An exposed β-strand flanked by nonpolar side chains and charged residues sets a binder three tasks: satisfy the backbone's hydrogen-bonding groups, cover the hydrophobic surface and accommodate the surrounding charges. Here that site belongs to a universal stress protein from Pseudomonadota. All structures and binding outcomes below are computed predictions, with none measured experimentally.

Target sequence: MYQLIIAALDGSSNSDKALREAIRIAKFSKASLTLFHIASLRDLAVEGVGLLGTHELHDQAFRDGNRVLEQARKQAVEAGVEQVQIHMAESWDGGADMAELLVRYADSHNADLVVLGTHGRSGIAHLLLGSFAQNLLRRANCPVMVLRSEQSEFGQAE

Starting 64-residue minibinder: MEFNAEKTPEGDVVVTFVKKDDDEPTELIFNPAFTLEFIRGELEYIAAENEDELDEASLAPLLQ

Here is the predicted structure of the unmutated complex.
Amino acid sequence: MYQLIIAALDGSSNSDKALREAIRIAKFSKASLTLFHIASLRDLAVEGVGLLGTHELHDQAFRDGNRVLEQARKQAVEAGVEQVQIHMAESWDGGADMAELLVRYADSHNADLVVLGTHGRSGIAHLLLGSFAQNLLRRANCPVMVLRSEQSEFGQAE
Amino acid sequence: MEFNAEKTPEGDVVVTFVKKDDDEPTELIFNPAFTLEFIRGELEYIAAENEDELDEASLAPLLQ
Repeated sequence: MYQLIIAALDGSSNSDKALREAIRIAKFSKASLTLFHIASLRDLAVEGVGLLGTHELHDQAFRDGNRVLEQARKQAVEAGVEQVQIHMAESWDGGADMAELLVRYADSHNADLVVLGTHGRSGIAHLLLGSFAQNLLRRANCPVMVLRSEQSEFGQAE
Repeated sequence: MEFNAEKTPEGDVVVTFVKKDDDEPTELIFNPAFTLEFIRGELEYIAAENEDELDEASLAPLLQ
């Protein structure tokens, strides 16, 4: 029986699908649902770091992450999940670091399940969900379920 | 509903299927911490969501 489920979210369509699965499982199990987002600061800072973009990029990443999490919270509450929490972390080092942050959070909170979505080769280019998901599958100490769906926007086969 | 289920060398279970309204496959990946019972339950739910039923033969590759 699950007591704590984590949904790792980035606002993509596959992330939304993973959120729906996490909500369903949390409702049936009457588990707490933590909506987890990682702001990837390294990708933003590498292109604009050093001058005067650093604090603005950090603020933008947090605002974008807050939007993702607040929309997901609204969906979970409207679907009937009784205990919904939000957590935002930040990462300065790509997908392996992002996975480590989530593994440590899951371990320290005794999470019973981590659910996430990822794109194949046609996913969001600035997110390292492929590396993030693979590292999670290898390193997590709890059940990790990844949902992946390849969808082409303009007739692209894949 | 037809599910293609496989174990990877790393011990993950990969399940592929096509939803009734989709042209492209959907893939679920379960790390080794899952039981077969949980995976079966998830696939039964997905089949029902697509107005179908789980074909138990789809699970044969997961059985030793």

Binder residues 27–31 pair with the target strand from Val144 to Arg148, while a binder loop and helix cover the adjoining surface. Each variant is compared with the parent sequence, the best design so far, and its replacements carry forward only where stated.

## Variant 1: E27Q

Binder Glu27, on the pairing strand, makes a backbone hydrogen bond and a salt bridge with target Arg148. The replacement is predicted to be tolerated. Glutamine keeps the backbone bond and exchanges the salt bridge for a hydrogen bond, suggesting that the charge is dispensable.

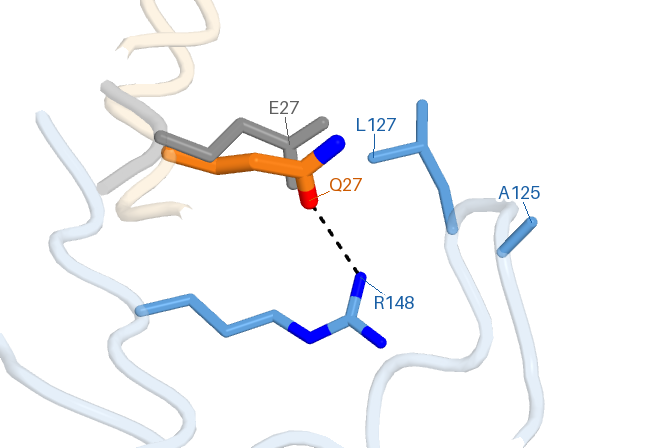
E27Q, with the old side chain gray, the new one orange, and target Ala125, Leu127 and Arg148 blue. Throughout, dashed lines are the polar contacts of just the one model drawn; a bond that most other predictions lack is treated as absent in the text.

## Variant 2: T26M

On the same binder strand, Thr26 only grazes target Leu147, Arg148 and Ser149. The predicted effect is negative. Methionine reaches target Lys17, which does not explain the decline; losing threonine's preference for strand geometry may contribute.

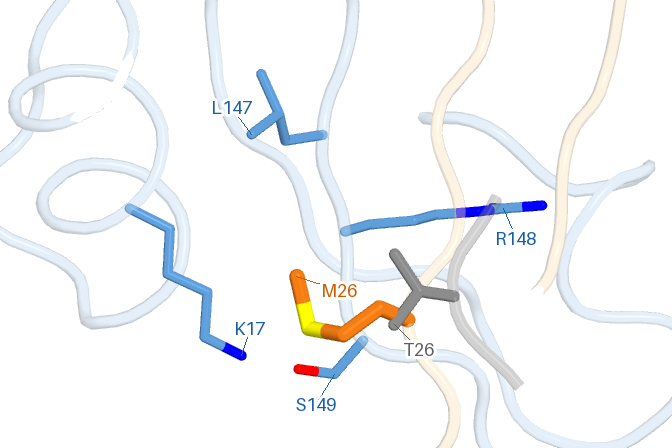
T26M with target Lys17, Leu147, Arg148 and Ser149.

## Variant 3: F34K

Phe34, in the binder loop after the strand, rests against target Leu113, Pro143, Val144 and Met145. Lysine is predicted to be severely damaging. The binder can no longer be placed reliably, probably because this nonpolar patch cannot compensate for desolvating a charge.

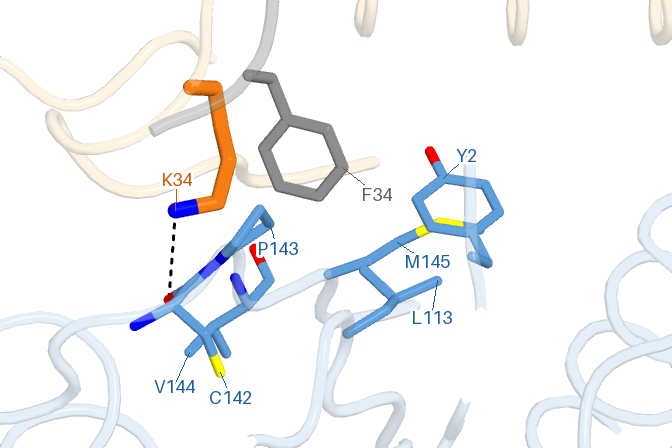
F34K with target Leu113, Pro143, Val144 and Met145.

## Variant 4: E42Y

In the binder helix, Glu42 forms a salt bridge with target Arg24, touches Met145 and lies near the like-charged Glu21. The predicted effect is neutral. Tyrosine hydrogen-bonds to target Glu21 and contacts Ile25 and Met145, while binder Glu49 takes over the salt bridge, so gains and losses may balance.

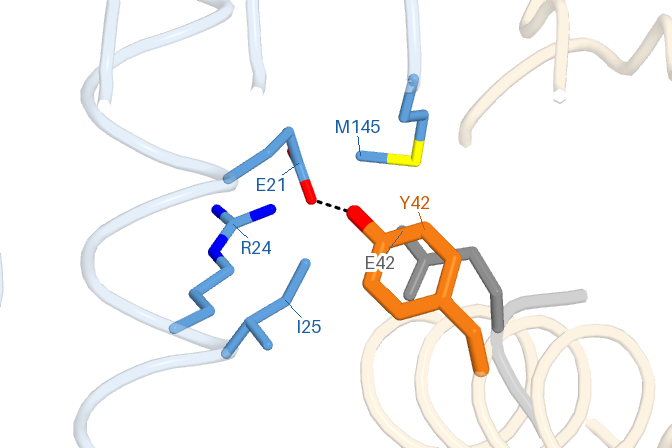
E42Y with target Glu21, Arg24, Ile25 and Met145.

## Variant 5: F30I

Binder Phe30 projects from the pairing strand onto target Met145. Replacing it with isoleucine has a strongly negative predicted effect. The new side chain merely brushes target Leu137 and Val144. Binder Leu28 now meets target Met145, but apparently cannot substitute for the broad aromatic ring.

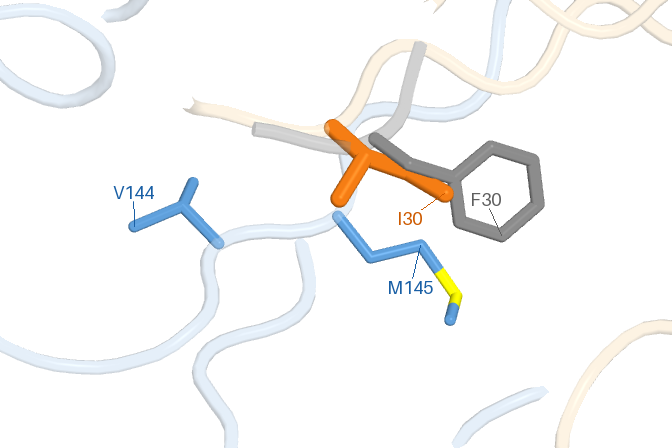
F30I with target Val144 and Met145.

## Variant 6: E24D/I29L/N31T

Binder loop residue Glu24 touches target Glu150, and strand residue Ile29 contacts target Leu137 and pairs with Val146. Just beyond the strand, binder Asn31 hydrogen-bonds to the target backbone at Cys142 and Val144 and lies against Leu137, Pro143 and Val144.

The combination is predicted to be highly damaging. Asp24 and Leu29 gain contacts, whereas Thr31 retains only those with target Val144, and binder Glu10 leaves target Arg138. Erosion of the asparagine's network is a plausible cause, although no replacement is isolated.

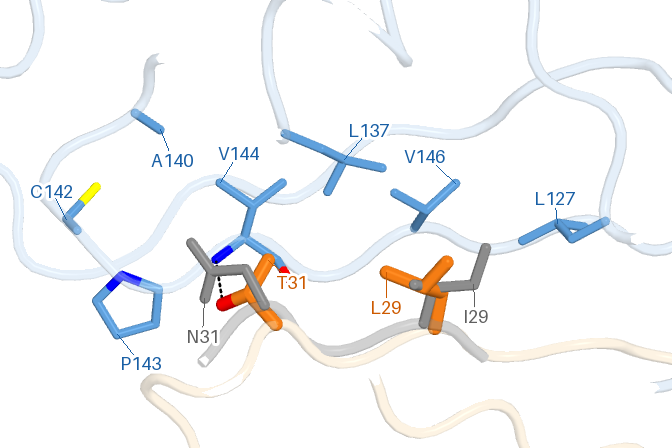
N31T and I29L with target Leu127, Leu137, Cys142, Val144 and Val146.

## Variant 7: F34L

Binder Phe34 covers target Leu113 and Pro143 through Met145. With leucine there, the prediction is essentially unchanged. Contacts with target Pro143 and Met145 remain, suggesting that a smaller nonpolar side chain suffices.

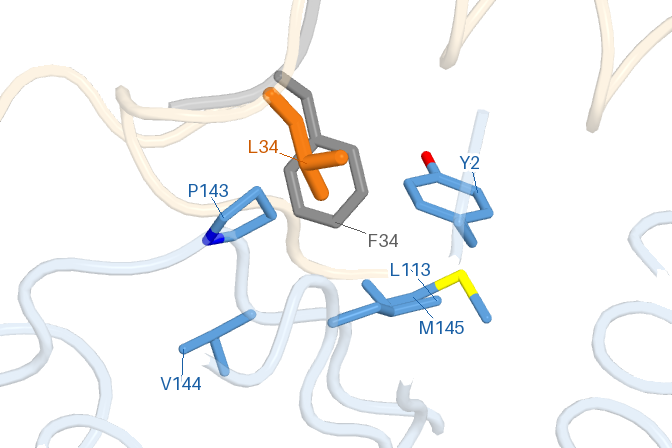
F34L with target Leu113, Pro143, Val144 and Met145.

## Variant 8: L28A/N31V/E42P

Binder Leu28 touches target Leu147, binder Asn31 bonds to the target backbone, and binder Glu42 engages target Arg24 and Met145. The predicted effect is strongly negative, and no dependable binding arrangement emerges. Alanine removes nonpolar bulk, valine lacks a hydrogen-bonding side chain and proline tends to break helices, so any of them could contribute.

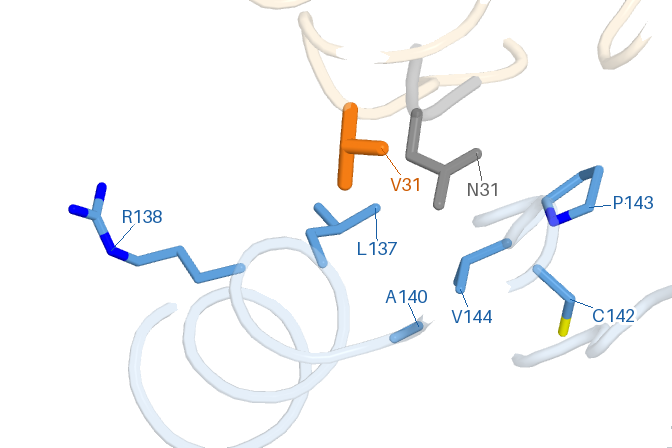
N31V with target Leu137, Cys142, Pro143 and Val144.

## Variant 9: E24R/L28M/Y45R

Binder Glu24, Leu28 and helix residue Tyr45 contact target Glu150, Leu147 and Arg24, respectively. Together the replacements are predicted to be damaging. Binder Arg24 scarcely reaches target Ser152, Met28 adds target Met145, and Arg45 sits close to target Arg24. That repulsion may outweigh a new salt bridge from binder Glu49 to the same target arginine, but the individual effects are unresolved.

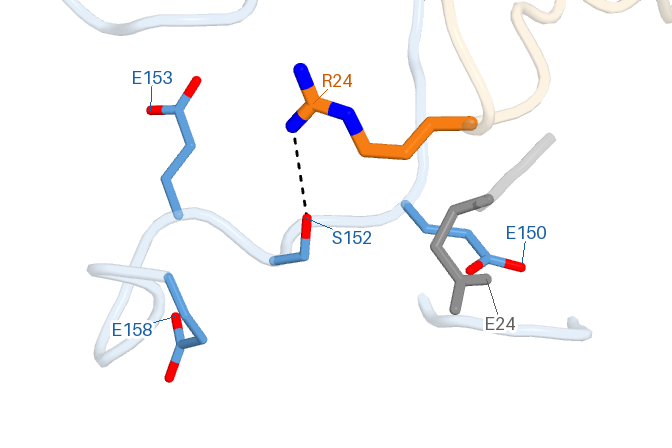
E24R with target Glu150, Ser152, Glu153 and Glu158.

## Variant 10: P25N

Pro25, in the binder loop before the strand, lightly touches target Ser149 and Glu150. Asparagine is predicted to be tolerated. It forms a backbone hydrogen bond with target Glu150, and its neighbours gain polar contacts with target Lys17 and Ser149. These bring no net benefit, perhaps because water competes for such groups.

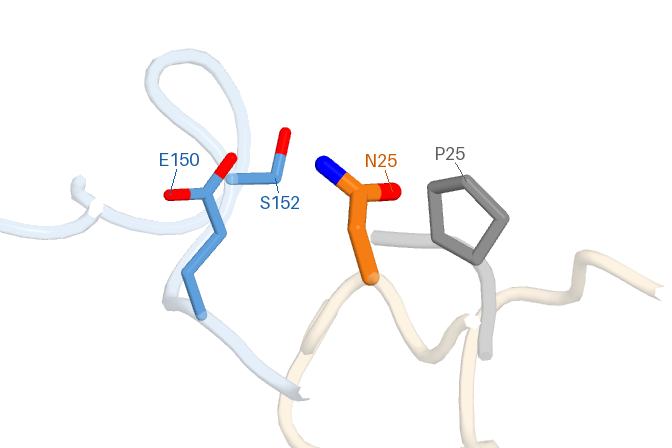
P25N with target Glu150 and Ser152.

## Variant 11: A33L

Binder loop residue Ala33 touches only target Pro143. The predicted effect is positive, and this variant becomes the parent sequence. Leucine spans target Asn141, Cys142 and Pro143, probably burying surface that a methyl group cannot reach.

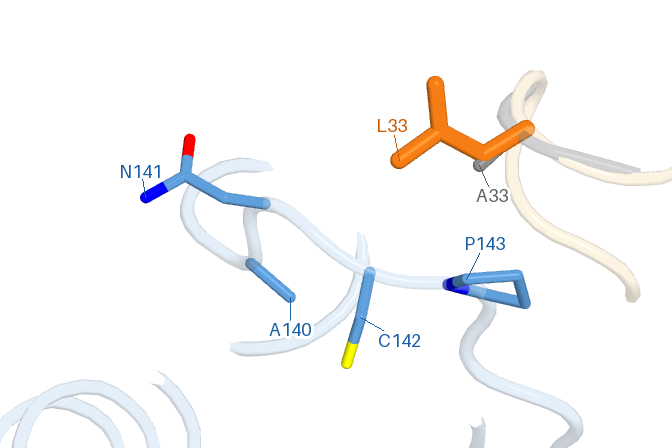
A33L with target Ala140, Asn141, Cys142 and Pro143.

## Variant 12: E24K/E27Q/F34V

In the new parent sequence, Glu24 touches target Glu150 and Gln151, Glu27 pairs and forms a salt bridge with target Arg148, and Phe34 covers the target's Leu113 and Pro143 through Met145. The combination is predicted to be advantageous, and all three replacements join A33L in the parent sequence.

Lys24 lies against target Glu150, Gln27 keeps its backbone bond and meets target Leu127, and Val34 touches only target Pro143. These contacts do not readily explain the gain. Lysine may suit its acidic neighbour, but no salt bridge is modelled and no single replacement can be credited.

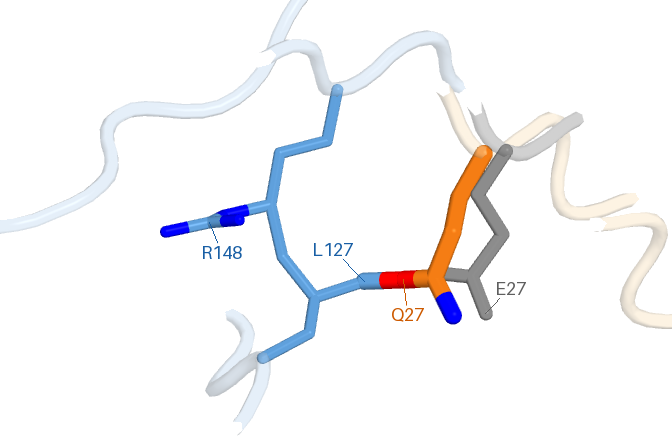
E27Q with target Leu127 and Arg148.

## Variant 13: L33M

Binder Leu33 lies across target Asn141, Cys142 and Pro143. Methionine has a neutral predicted effect. It reaches the same residues, suggesting that nonpolar bulk matters more here than exact shape.

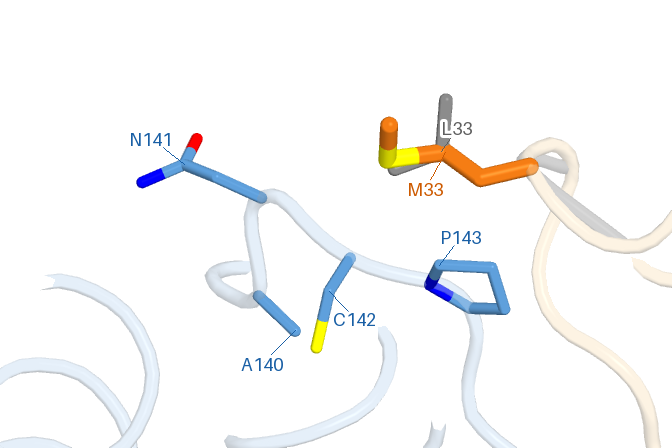
L33M with target Ala140, Asn141, Cys142 and Pro143.

## Variant 14: Q27L

Binder Gln27 touches target Leu127 and pairs with Arg148. The replacement is predicted to be tolerated. Leucine keeps only the backbone hydrogen bond, so this position appears to contribute mainly through its main chain.

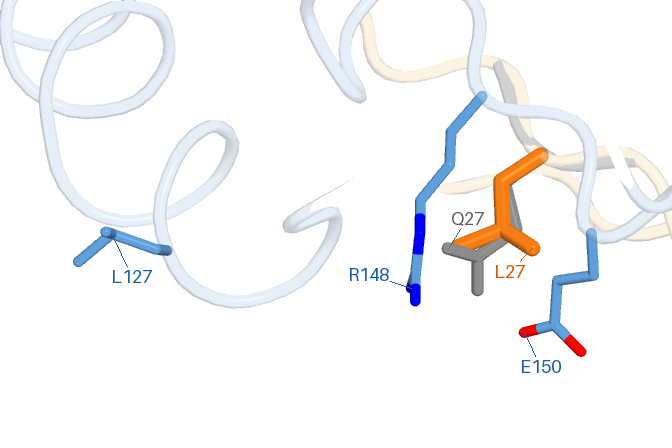
Q27L with target Leu127, Arg148 and Glu150.

## Variant 15: F30Y

The ring of binder Phe30 rests on target Met145. Adding a hydroxyl leaves the prediction about the same. Tyrosine preserves the contact that isoleucine loses, consistent with a preference for an aromatic ring against the methionine.

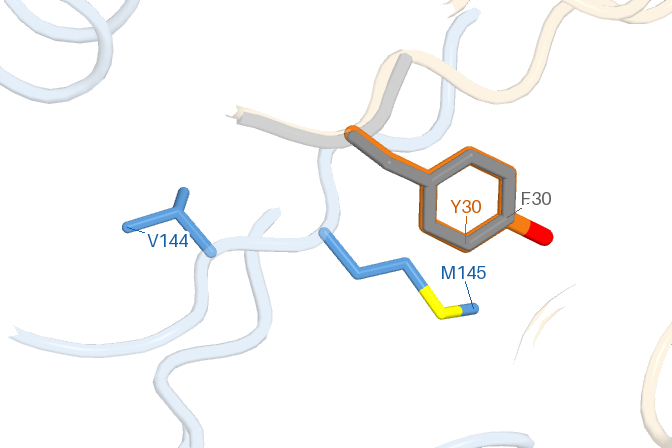
F30Y with target Val144 and Met145.

## Variant 16: V34D

Binder Val34 contacts target Pro143. Aspartate is predicted to be severely damaging, leaving the binder's placement uncertain. Taken with F34K, this suggests that the patch disfavours charge of either sign.

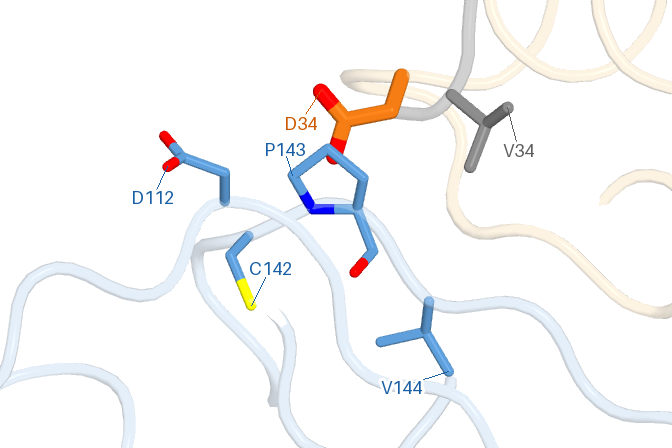
V34D, overlaid on the parent's pose, with target Asp112, Cys142, Pro143 and Val144.

## Variant 17: V13A/D22E/I46T

Binder Val13, Asp22 and Ile46 occupy a strand, a loop and the helix, respectively, and none contacts the target consistently. The predicted effect is neutral. Of the new residues, only Glu22 skims the target, at Lys17, so these positions are probably peripheral to the interface.

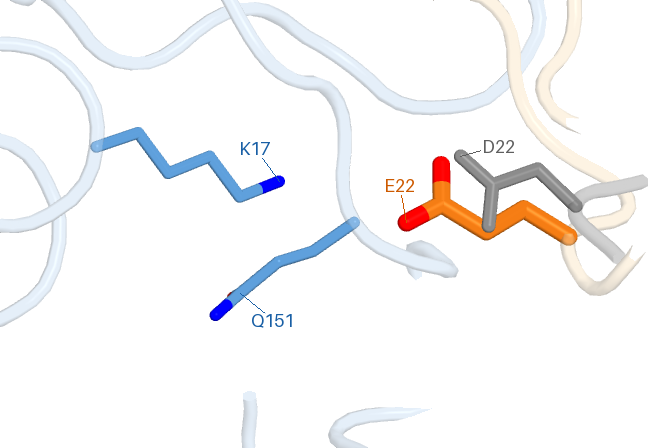
D22E with target Lys17 and Gln151.

## The resulting design

Variant 12 is the best overall. It carries E24K/E27Q/A33L/F34V, and the predicted effect relative to the starting design is strongly positive, with a confidently modelled interface.

Final sequence: MEFNAEKTPEGDVVVTFVKKDDDKPTQLIFNPLVTLEFIRGELEYIAAENEDELDEASLAPLLQ

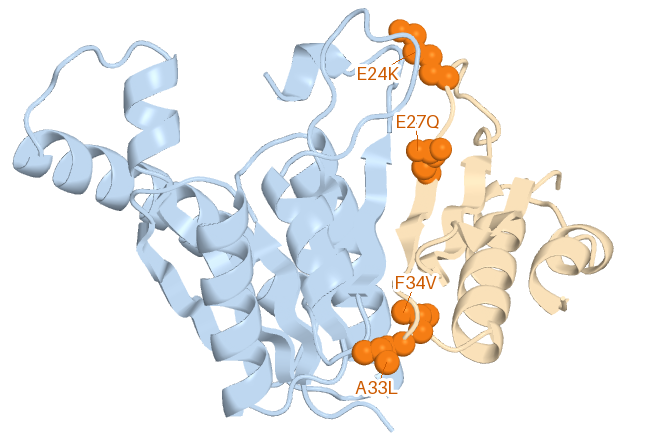
The final complex, with the target pale blue, the binder pale orange and side chains differing from the start as orange spheres.

The predictions favour a binder that pairs its backbone at positions 27, 29 and 31 with target Arg148, Val146 and Val144. Along this stretch, nonpolar binder Leu28 and Ile29 cover target Leu147 and Leu137, and position 30 prefers phenylalanine or tyrosine against target Met145. Binder Asn31 appears worth keeping for its hydrogen bonds, although it is replaced only in combinations. In the following binder loop, position 33 favours leucine or methionine over alanine, and position 34 calls for a nonpolar side chain at target Pro143, with latitude in size.

The binder's flanks are more permissive: position 27 accepts glutamate, glutamine or leucine, and position 42 accepts glutamate or tyrosine. The predictions argue against charge at 34, isoleucine at 30 and methionine at 26, and more tentatively against proline in the helix or a positive charge at 45 facing target Arg24.